User: How can a small helical protein grip a site where exposed strands and loops mix aromatic rings, backbone polar groups and charges of both signs? The target is the FAD-binding FR-type domain of flavohemoprotein from Deinococcus radiodurans.

Target sequence: RDFRPFRVARKVAESRVITSFVLEPVGGGALPAYQPGQYLSLKVKVPGQERWQIRQYSLSDAPSPDHYRISVKREGGGLVSEYLHGAVQEGDELLVHVPAGDFVLQ

Starting minibinder, 72 residues: QPKYTPEEFVRKIISGELSAEEIFEAFLAFPKSPQAKELIAVLRDALENDPGLSGDIRENLQNQADFLERQQ

Predicted complex (target, then binder):
Amino acid sequence: RDFRPFRVARKVAESRVITSFVLEPVGGGALPAYQPGQYLSLKVKVPGQERWQIRQYSLSDAPSPDHYRISVKREGGGLVSEYLHGAVQEGDELLVHVPAGDFVLQ
Amino acid sequence: QPKYTPEEFVRKIISGELSAEEIFEAFLAFPKSPQAKELIAVLRDALENDPGLSGDIRENLQNQADFLERQQ
């Protein structure tokens, strides 16, 4: 329903253009079940920008009750992807909307 | 049902009329809608044929098109 804070537990460079982020909910608690290939939405405000941005990213791991893993492709000139790749570090927080629709509470 | 037609939605994104939340909320109805394939086509057309797109708008449109294609 709402965007919730998640902490970047791990940032993993998969290639020069793809970085994975392992996200754990701030405050803990079990995460809703999802299907592989579903997506999350991130809400970010890039430093120096006035407007919020929302982007969708694919879930790349098997379902887990305590974290999500997403893959972010770096887009040249892409405001959010460049920010995620270049500035967001382990320990930082991102606002996350869990998979929309028919997710199940654990 | 989607709040906007695909053409209206993309035009409103490009013009800057919609906030991030408004885009997100309007987008959620498309993946399961019969209009999803039309939205993909409109997004791809804008990406190919509108040279004035800012980098943030271009990334948003690309991001939506990529996800809709995976959901089909």

Reply: It has to cover nonpolar surface while finding partners for the polar groups it buries. All the structures and binding outcomes discussed here come from computational prediction, not from measurement.

User: What does F24N do to the binder?

Reply: Predicted affinity decreases. F24, on helix 2, nestles against target F3, S41, I54 and H97, whereas the mutant has no reliable placement. A small amide probably cannot replace the ring on this largely nonpolar patch.

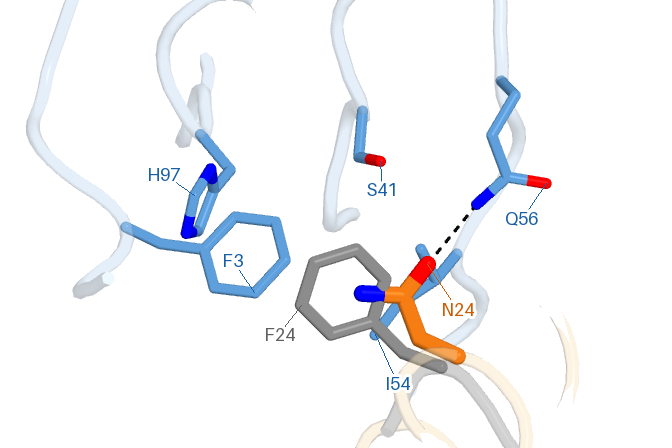
F24N beside target F3, S41, I54 and H97, with the old side chain gray, the new one orange and target residues blue. In every panel, a dashed line is a polar contact in that particular model; the text goes by what most predictions agree on, which may be fewer bonds.

User: What about L18I/E21P/L28F?

Reply: This is a much poorer predicted binder, with an uncertain pose. Originally, the loop backbone at L18 hydrogen-bonds to target R51, E21 forms a salt bridge with target K43, and L28 grazes target Y39. Proline removes the charge and may distort helix 2, though its effect is not isolated.

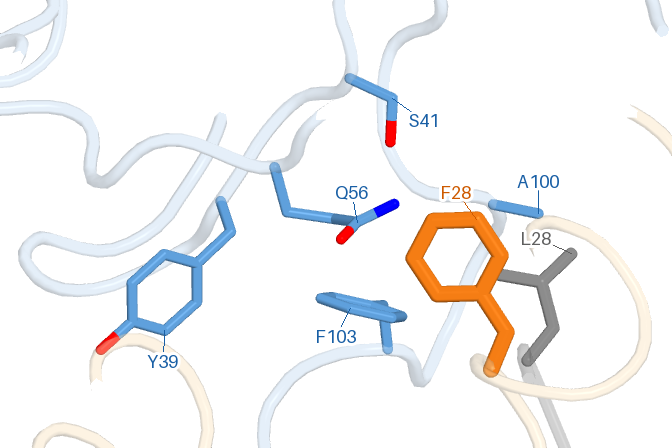
L28F near target Y39, S41 and Q56.

User: And F27L/N63F/F67V?

Reply: It is computed to be unfavorable, and no clear binding mode emerges. In the starting design, F27 leans on target Q56, N63 on helix 4 bonds to that residue's backbone, and F67 covers target Y39 and Q56 through S58. Shrinking two side chains while replacing a hydrogen-bonding amide may spoil the fit.

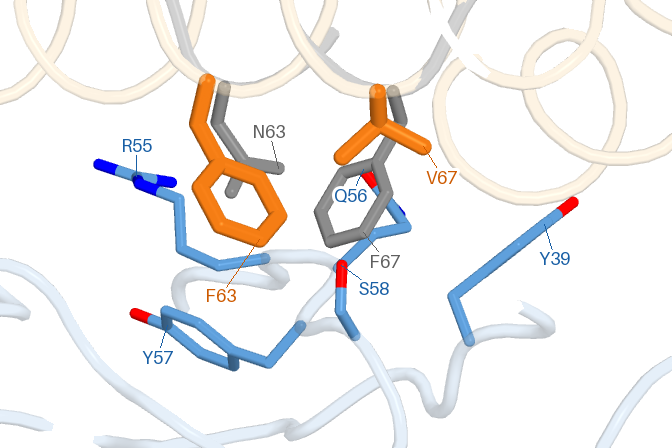
N63F/F67V laid onto the earlier pose, with target Y39, R55 and Q56.

User: How does G16K fare?

Reply: Predicted affinity increases greatly, making this the running best. The loop glycine's backbone hydrogen bond to target R51 gives way to lysine packing against that arginine. Elsewhere, binder Q71 gains a bond to the backbone of target D102, and binder D66 no longer sits near the like-charged target E75. Since lysine and arginine are both positive, packing or these distant adjustments are likelier causes than attraction.

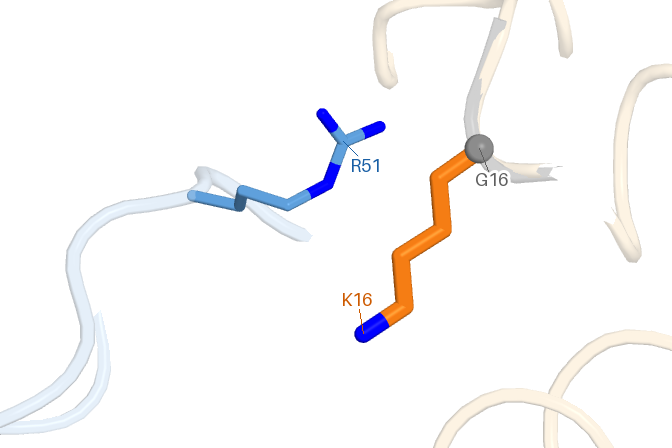
G16K beside target R51.

User: What if E21Y is added?

Reply: The mutant is expected to be a much weaker binder. Tyrosine lies against target R1 and F3, giving up the salt bridge to target K43, and binder N63, F67 and R70 lose contacts too. That charge pair may help position the whole binder.

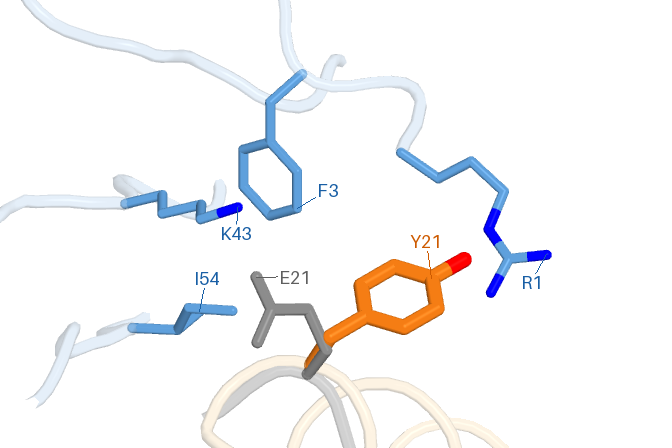
E21Y among target R1, F3 and K43.

User: What comes of K16E/S19L/F24D?

Reply: It is predicted to destabilize the complex severely, leaving no dependable pose. In the running best, K16 rests on target R51 and S19 brushes it. Putting a charge on the patch that binder F24 covered is a plausible cost, consistent with F24N, but the loop substitutions may contribute.

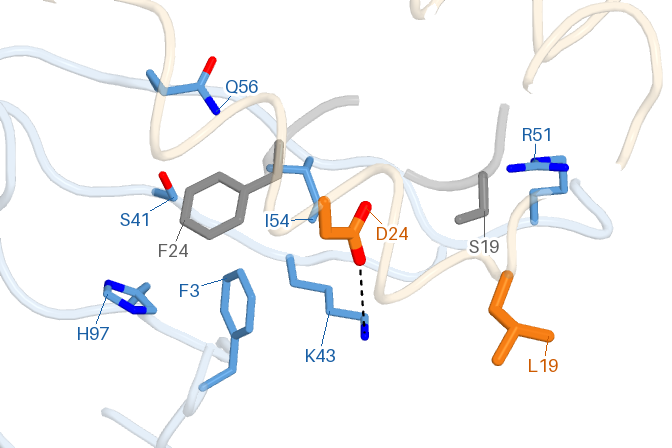
F24D/S19L with target F3, R51, I54 and H97.

User: How about P31E/N63L/F67N?

Reply: This is a better predicted binder and becomes the running best. P31 on helix 2 has no steady contact, while glutamate packs against and hydrogen-bonds to target Y39. L63 lies against target R55 and Y57, and N67 takes over from N63 in bonding to the backbone of target Q56. The gain belongs to the combination.

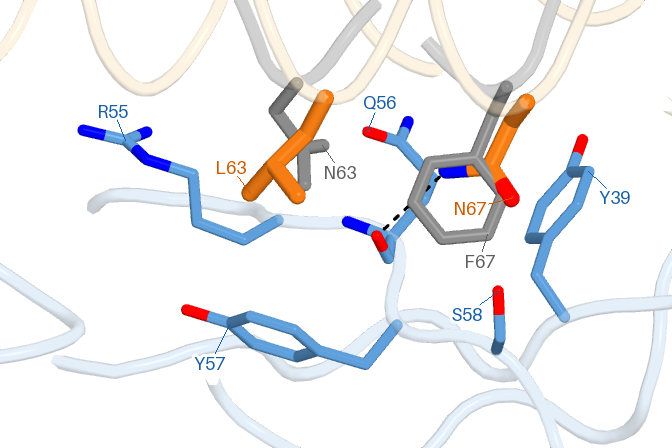
F67N/N63L with target Y39, R55, Q56 and Y57.

User: What does A20R/E21P/Q64M do from there?

Reply: Predicted affinity falls sharply, and the binder cannot be placed reliably. A20 on helix 2 fits against target W52, Q53 and I54, while Q64 only skims target Q56. Arginine may crowd the alanine's space, and proline cannot keep the salt bridge to target K43.

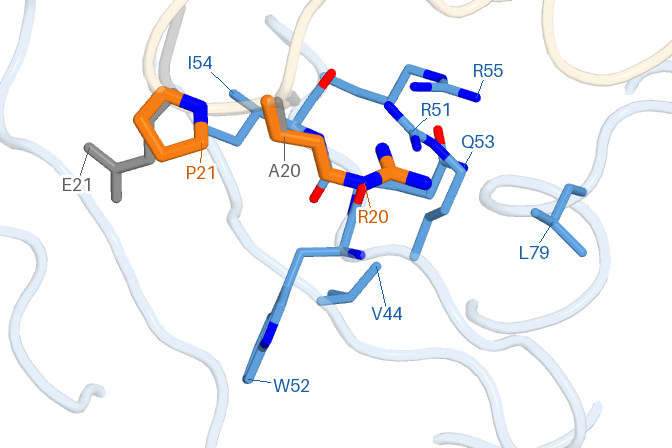
A20R/E21P laid onto the earlier pose, near target W52, Q53 and I54.

User: And E59F/N60W/Q71F?

Reply: These helix 4 substitutions are computed to be highly unfavorable, with no trustworthy pose. E59 pairs with target R55 and hydrogen-bonds to the backbone of target V80 and S81, which phenylalanine cannot do. N60 also contacts target R55, and Q71 lightly touches target Y39, so added bulk could matter too.

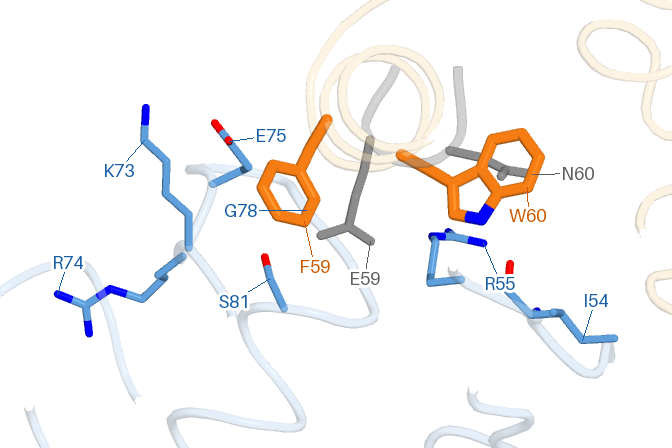
E59F/N60W laid onto the earlier pose, near target R55, G78 and S81.

User: What happens with A20G?

Reply: It is a far poorer predicted binder. Glycine hardly reaches target W52 and I54, and binder L18 loses its backbone bond to target R51. Alanine's methyl group probably both fills a small space and steadies the helix.

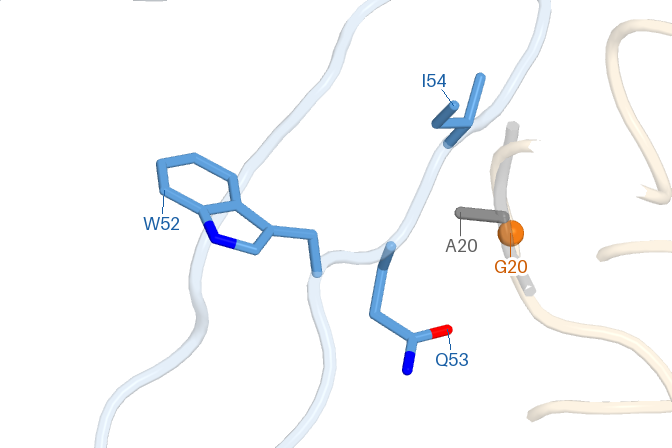
A20G against target W52, Q53 and I54.

User: What about K16R/E21F/E25M?

Reply: Much weaker binding is expected, and the pose is unresolved. K16 only grazes target R51 in the running best, but E21 and E25 form salt bridges with target K43 and R1. Losing both acids from helix 2 is a likely cause.

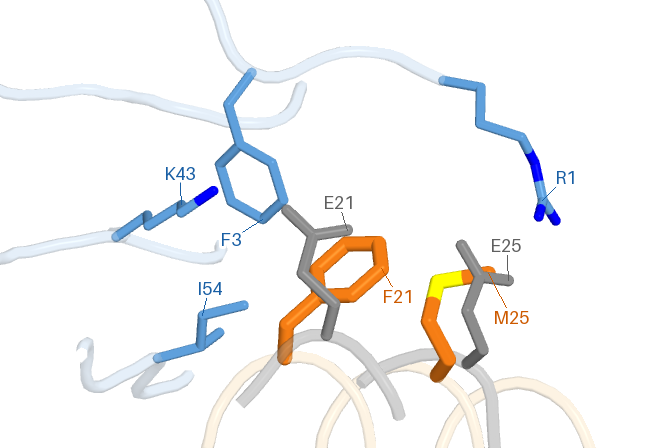
E21F/E25M laid onto the earlier pose, with target R1, F3 and K43.

User: How does A20I/E59D/R70N compare?

Reply: Predicted affinity decreases steeply, with no convincing placement. Isoleucine may be too bulky beside target W52, aspartate may fall short of target S81, and asparagine may miss the hydrogen bond R70 makes to target S58. This mutant cannot separate those possibilities.

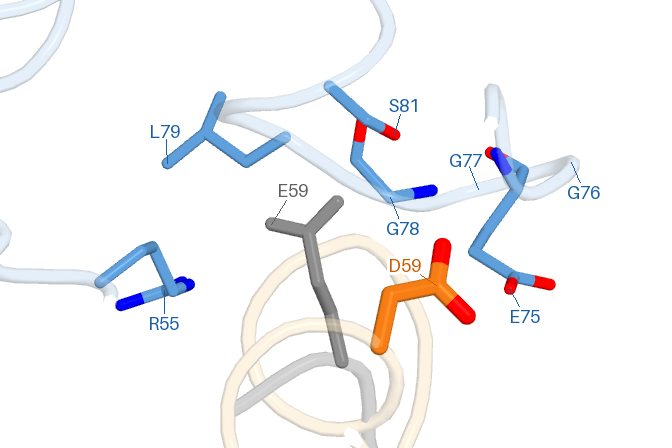
E59D laid onto the earlier pose, near target R55, G78 and S81.

User: And Q62R?

Reply: It is computed to be unfavorable. Q62 on helix 4 has no steady partner, while arginine packs against target E75 and forms a salt bridge with it. The contacts do not explain the decrease.

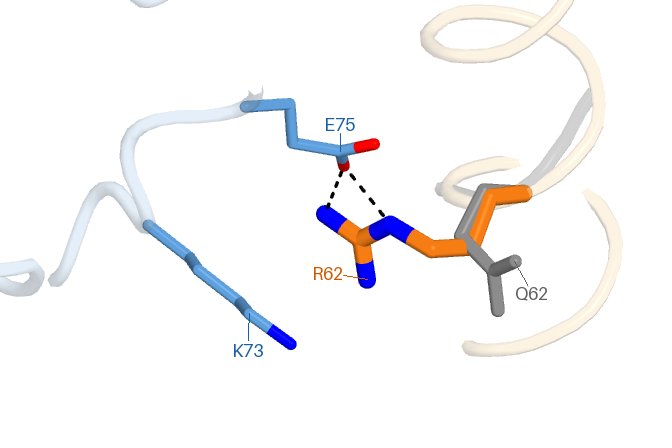
Q62R near target K73 and E75.

User: What does E59W/N60I/L63Q do?

Reply: It is predicted to destabilize the complex greatly, and its pose is uncertain. All three original residues contact target R55. Tryptophan cannot reproduce the glutamate's salt bridge, which may account for part of the loss.

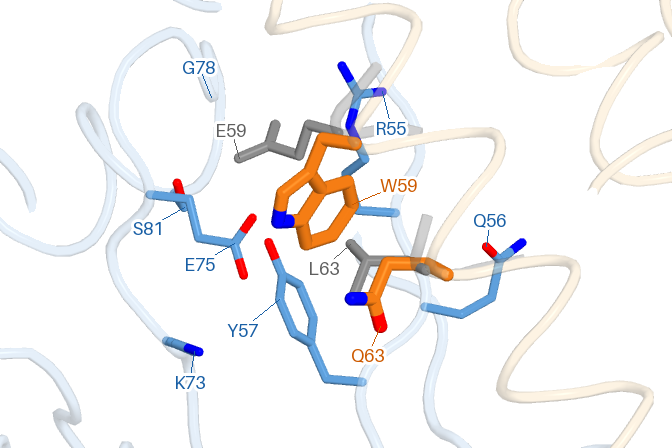
E59W/L63Q with target R55, Y57, G78 and S81.

User: How about F27Y/Q62R/L63N?

Reply: Predicted affinity increases, and this becomes the running best. The ring at binder position 27 shifts from target Y39 to Q56, R62 pairs with target E75, and N63 reclaims the backbone bond to target Q56 from binder N67. Binder E59 also regains a bond to the backbone of target L79. Since Q62R alone is computed to be unfavorable, the benefit seems to need one or both accompanying substitutions.

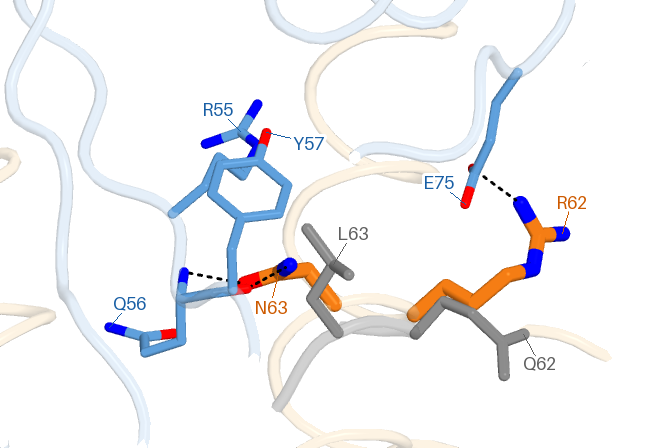
L63N/Q62R with target R55, Q56 and E75.

User: What does N63D do to that design?

Reply: The mutant is a poorer predicted binder. Aspartate still touches target R55 but loses the backbone bond to target Q56 and sits near target E75. Despite its similar size, it lacks asparagine's hydrogen-bond donor and probably adds repulsion.

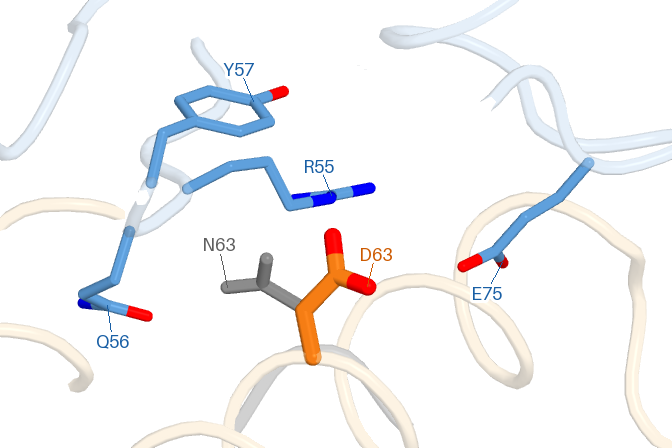
N63D among target R55, Q56 and E75.

User: And Y27Q/D56Q/N63L?

Reply: It is expected to be a weaker binder. Binder position 56, on helix 4, keeps its contacts with target R55 and L79 and adds hydrogen bonds to target Q53 and G77. However, Q27 scarcely reaches the surface, and L63 gives up the bond to target Q56. The losses apparently outweigh the additions.

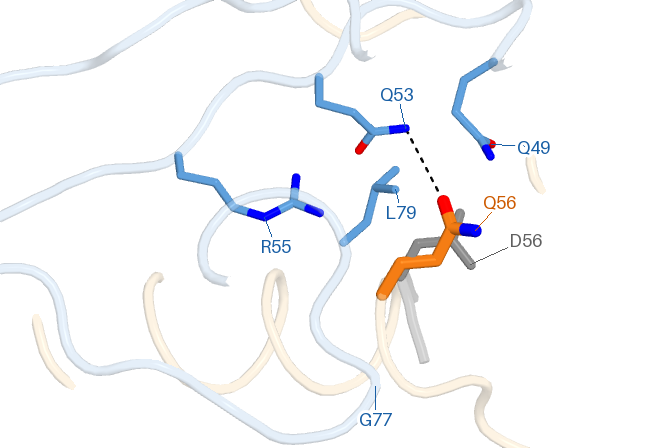
Binder D56Q with target Q53, R55, G77 and L79.

User: What about E59D alone?

Reply: Predicted affinity drops greatly. Aspartate retains the salt bridge to target R55 but loses the hydrogen bonds to target L79, V80 and S81. The charge is unchanged, which suggests that glutamate's extra methylene supplies the reach needed to meet that helical backbone.

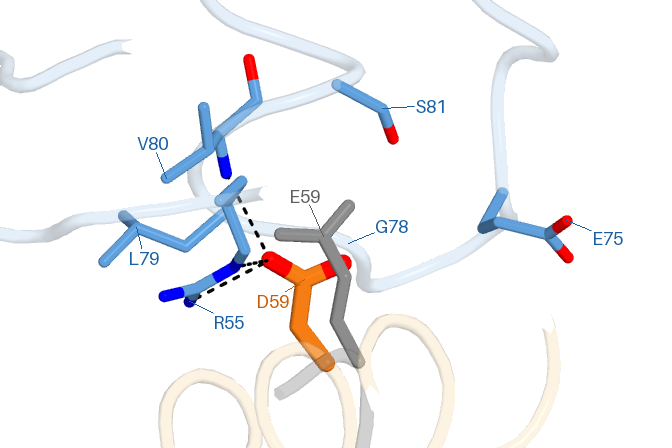
E59D with target R55, L79, V80 and S81.

User: How does Y27L/R62E/N63T fare?

Reply: It is computed to be unfavorable. Leucine makes scant contact with target Q56, threonine touches that residue without the backbone bond, and E62 faces target E75 with a like charge in place of a salt bridge. Any of these could contribute.

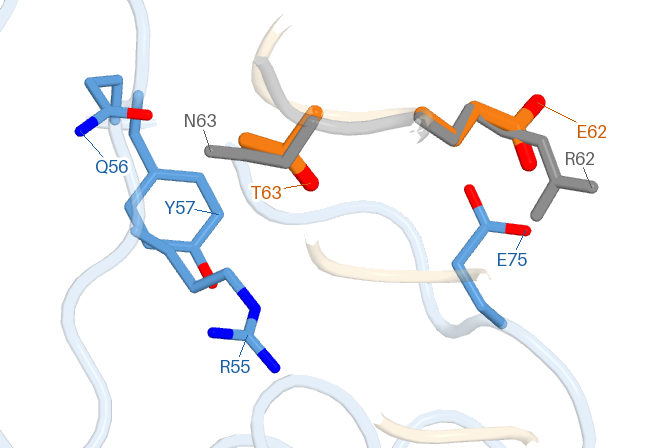
N63T/R62E with target R55, Q56 and E75.

User: Which design is best overall, and what does this target want?

Reply: The best carries G16K/F27Y/P31E/Q62R/F67N. It is a far better predicted binder than the start, with a confidently modelled interface.

Final sequence: QPKYTPEEFVRKIISKELSAEEIFEAYLAFEKSPQAKELIAVLRDALENDPGLSGDIRENLRNQADNLERQQ

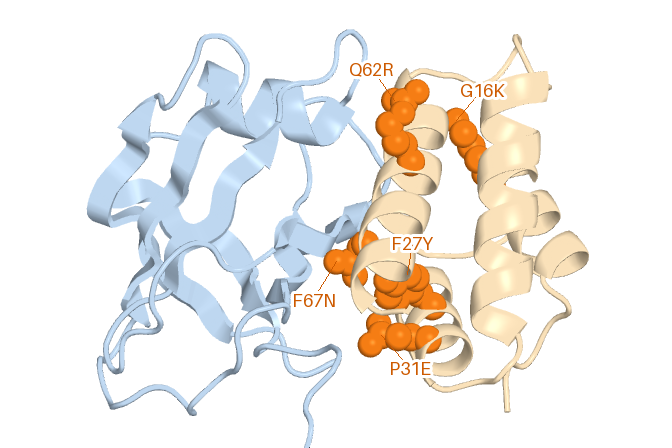
The final complex, with the target pale blue, the binder pale orange and side chains that differ from the start as orange spheres.

On binder helix 2, the predictions favor alanine at 20 against target W52 through I54, glutamate at 21 for target K43, and phenylalanine at 24 on the patch around target F3. In the preceding loop, they favor lysine over glycine at 16. On helix 4, they favor glutamate at 59, long enough to engage both target R55 and the backbone of target L79 through S81. They also favor a neutral amide bonding to the backbone of target Q56, supplied by binder N63 or, when that position is leucine, by N67.

Binder Y27, E31, R62 and N67 have support only in combinations. The predictions argue against shortening binder residues 20 or 59, removing the ring at 24 or the acid at 21, and placing an acid at 63 near target E75. Mutants with proline at 21 or bulky residues at 20 or 59 also fare badly, though always alongside other substitutions.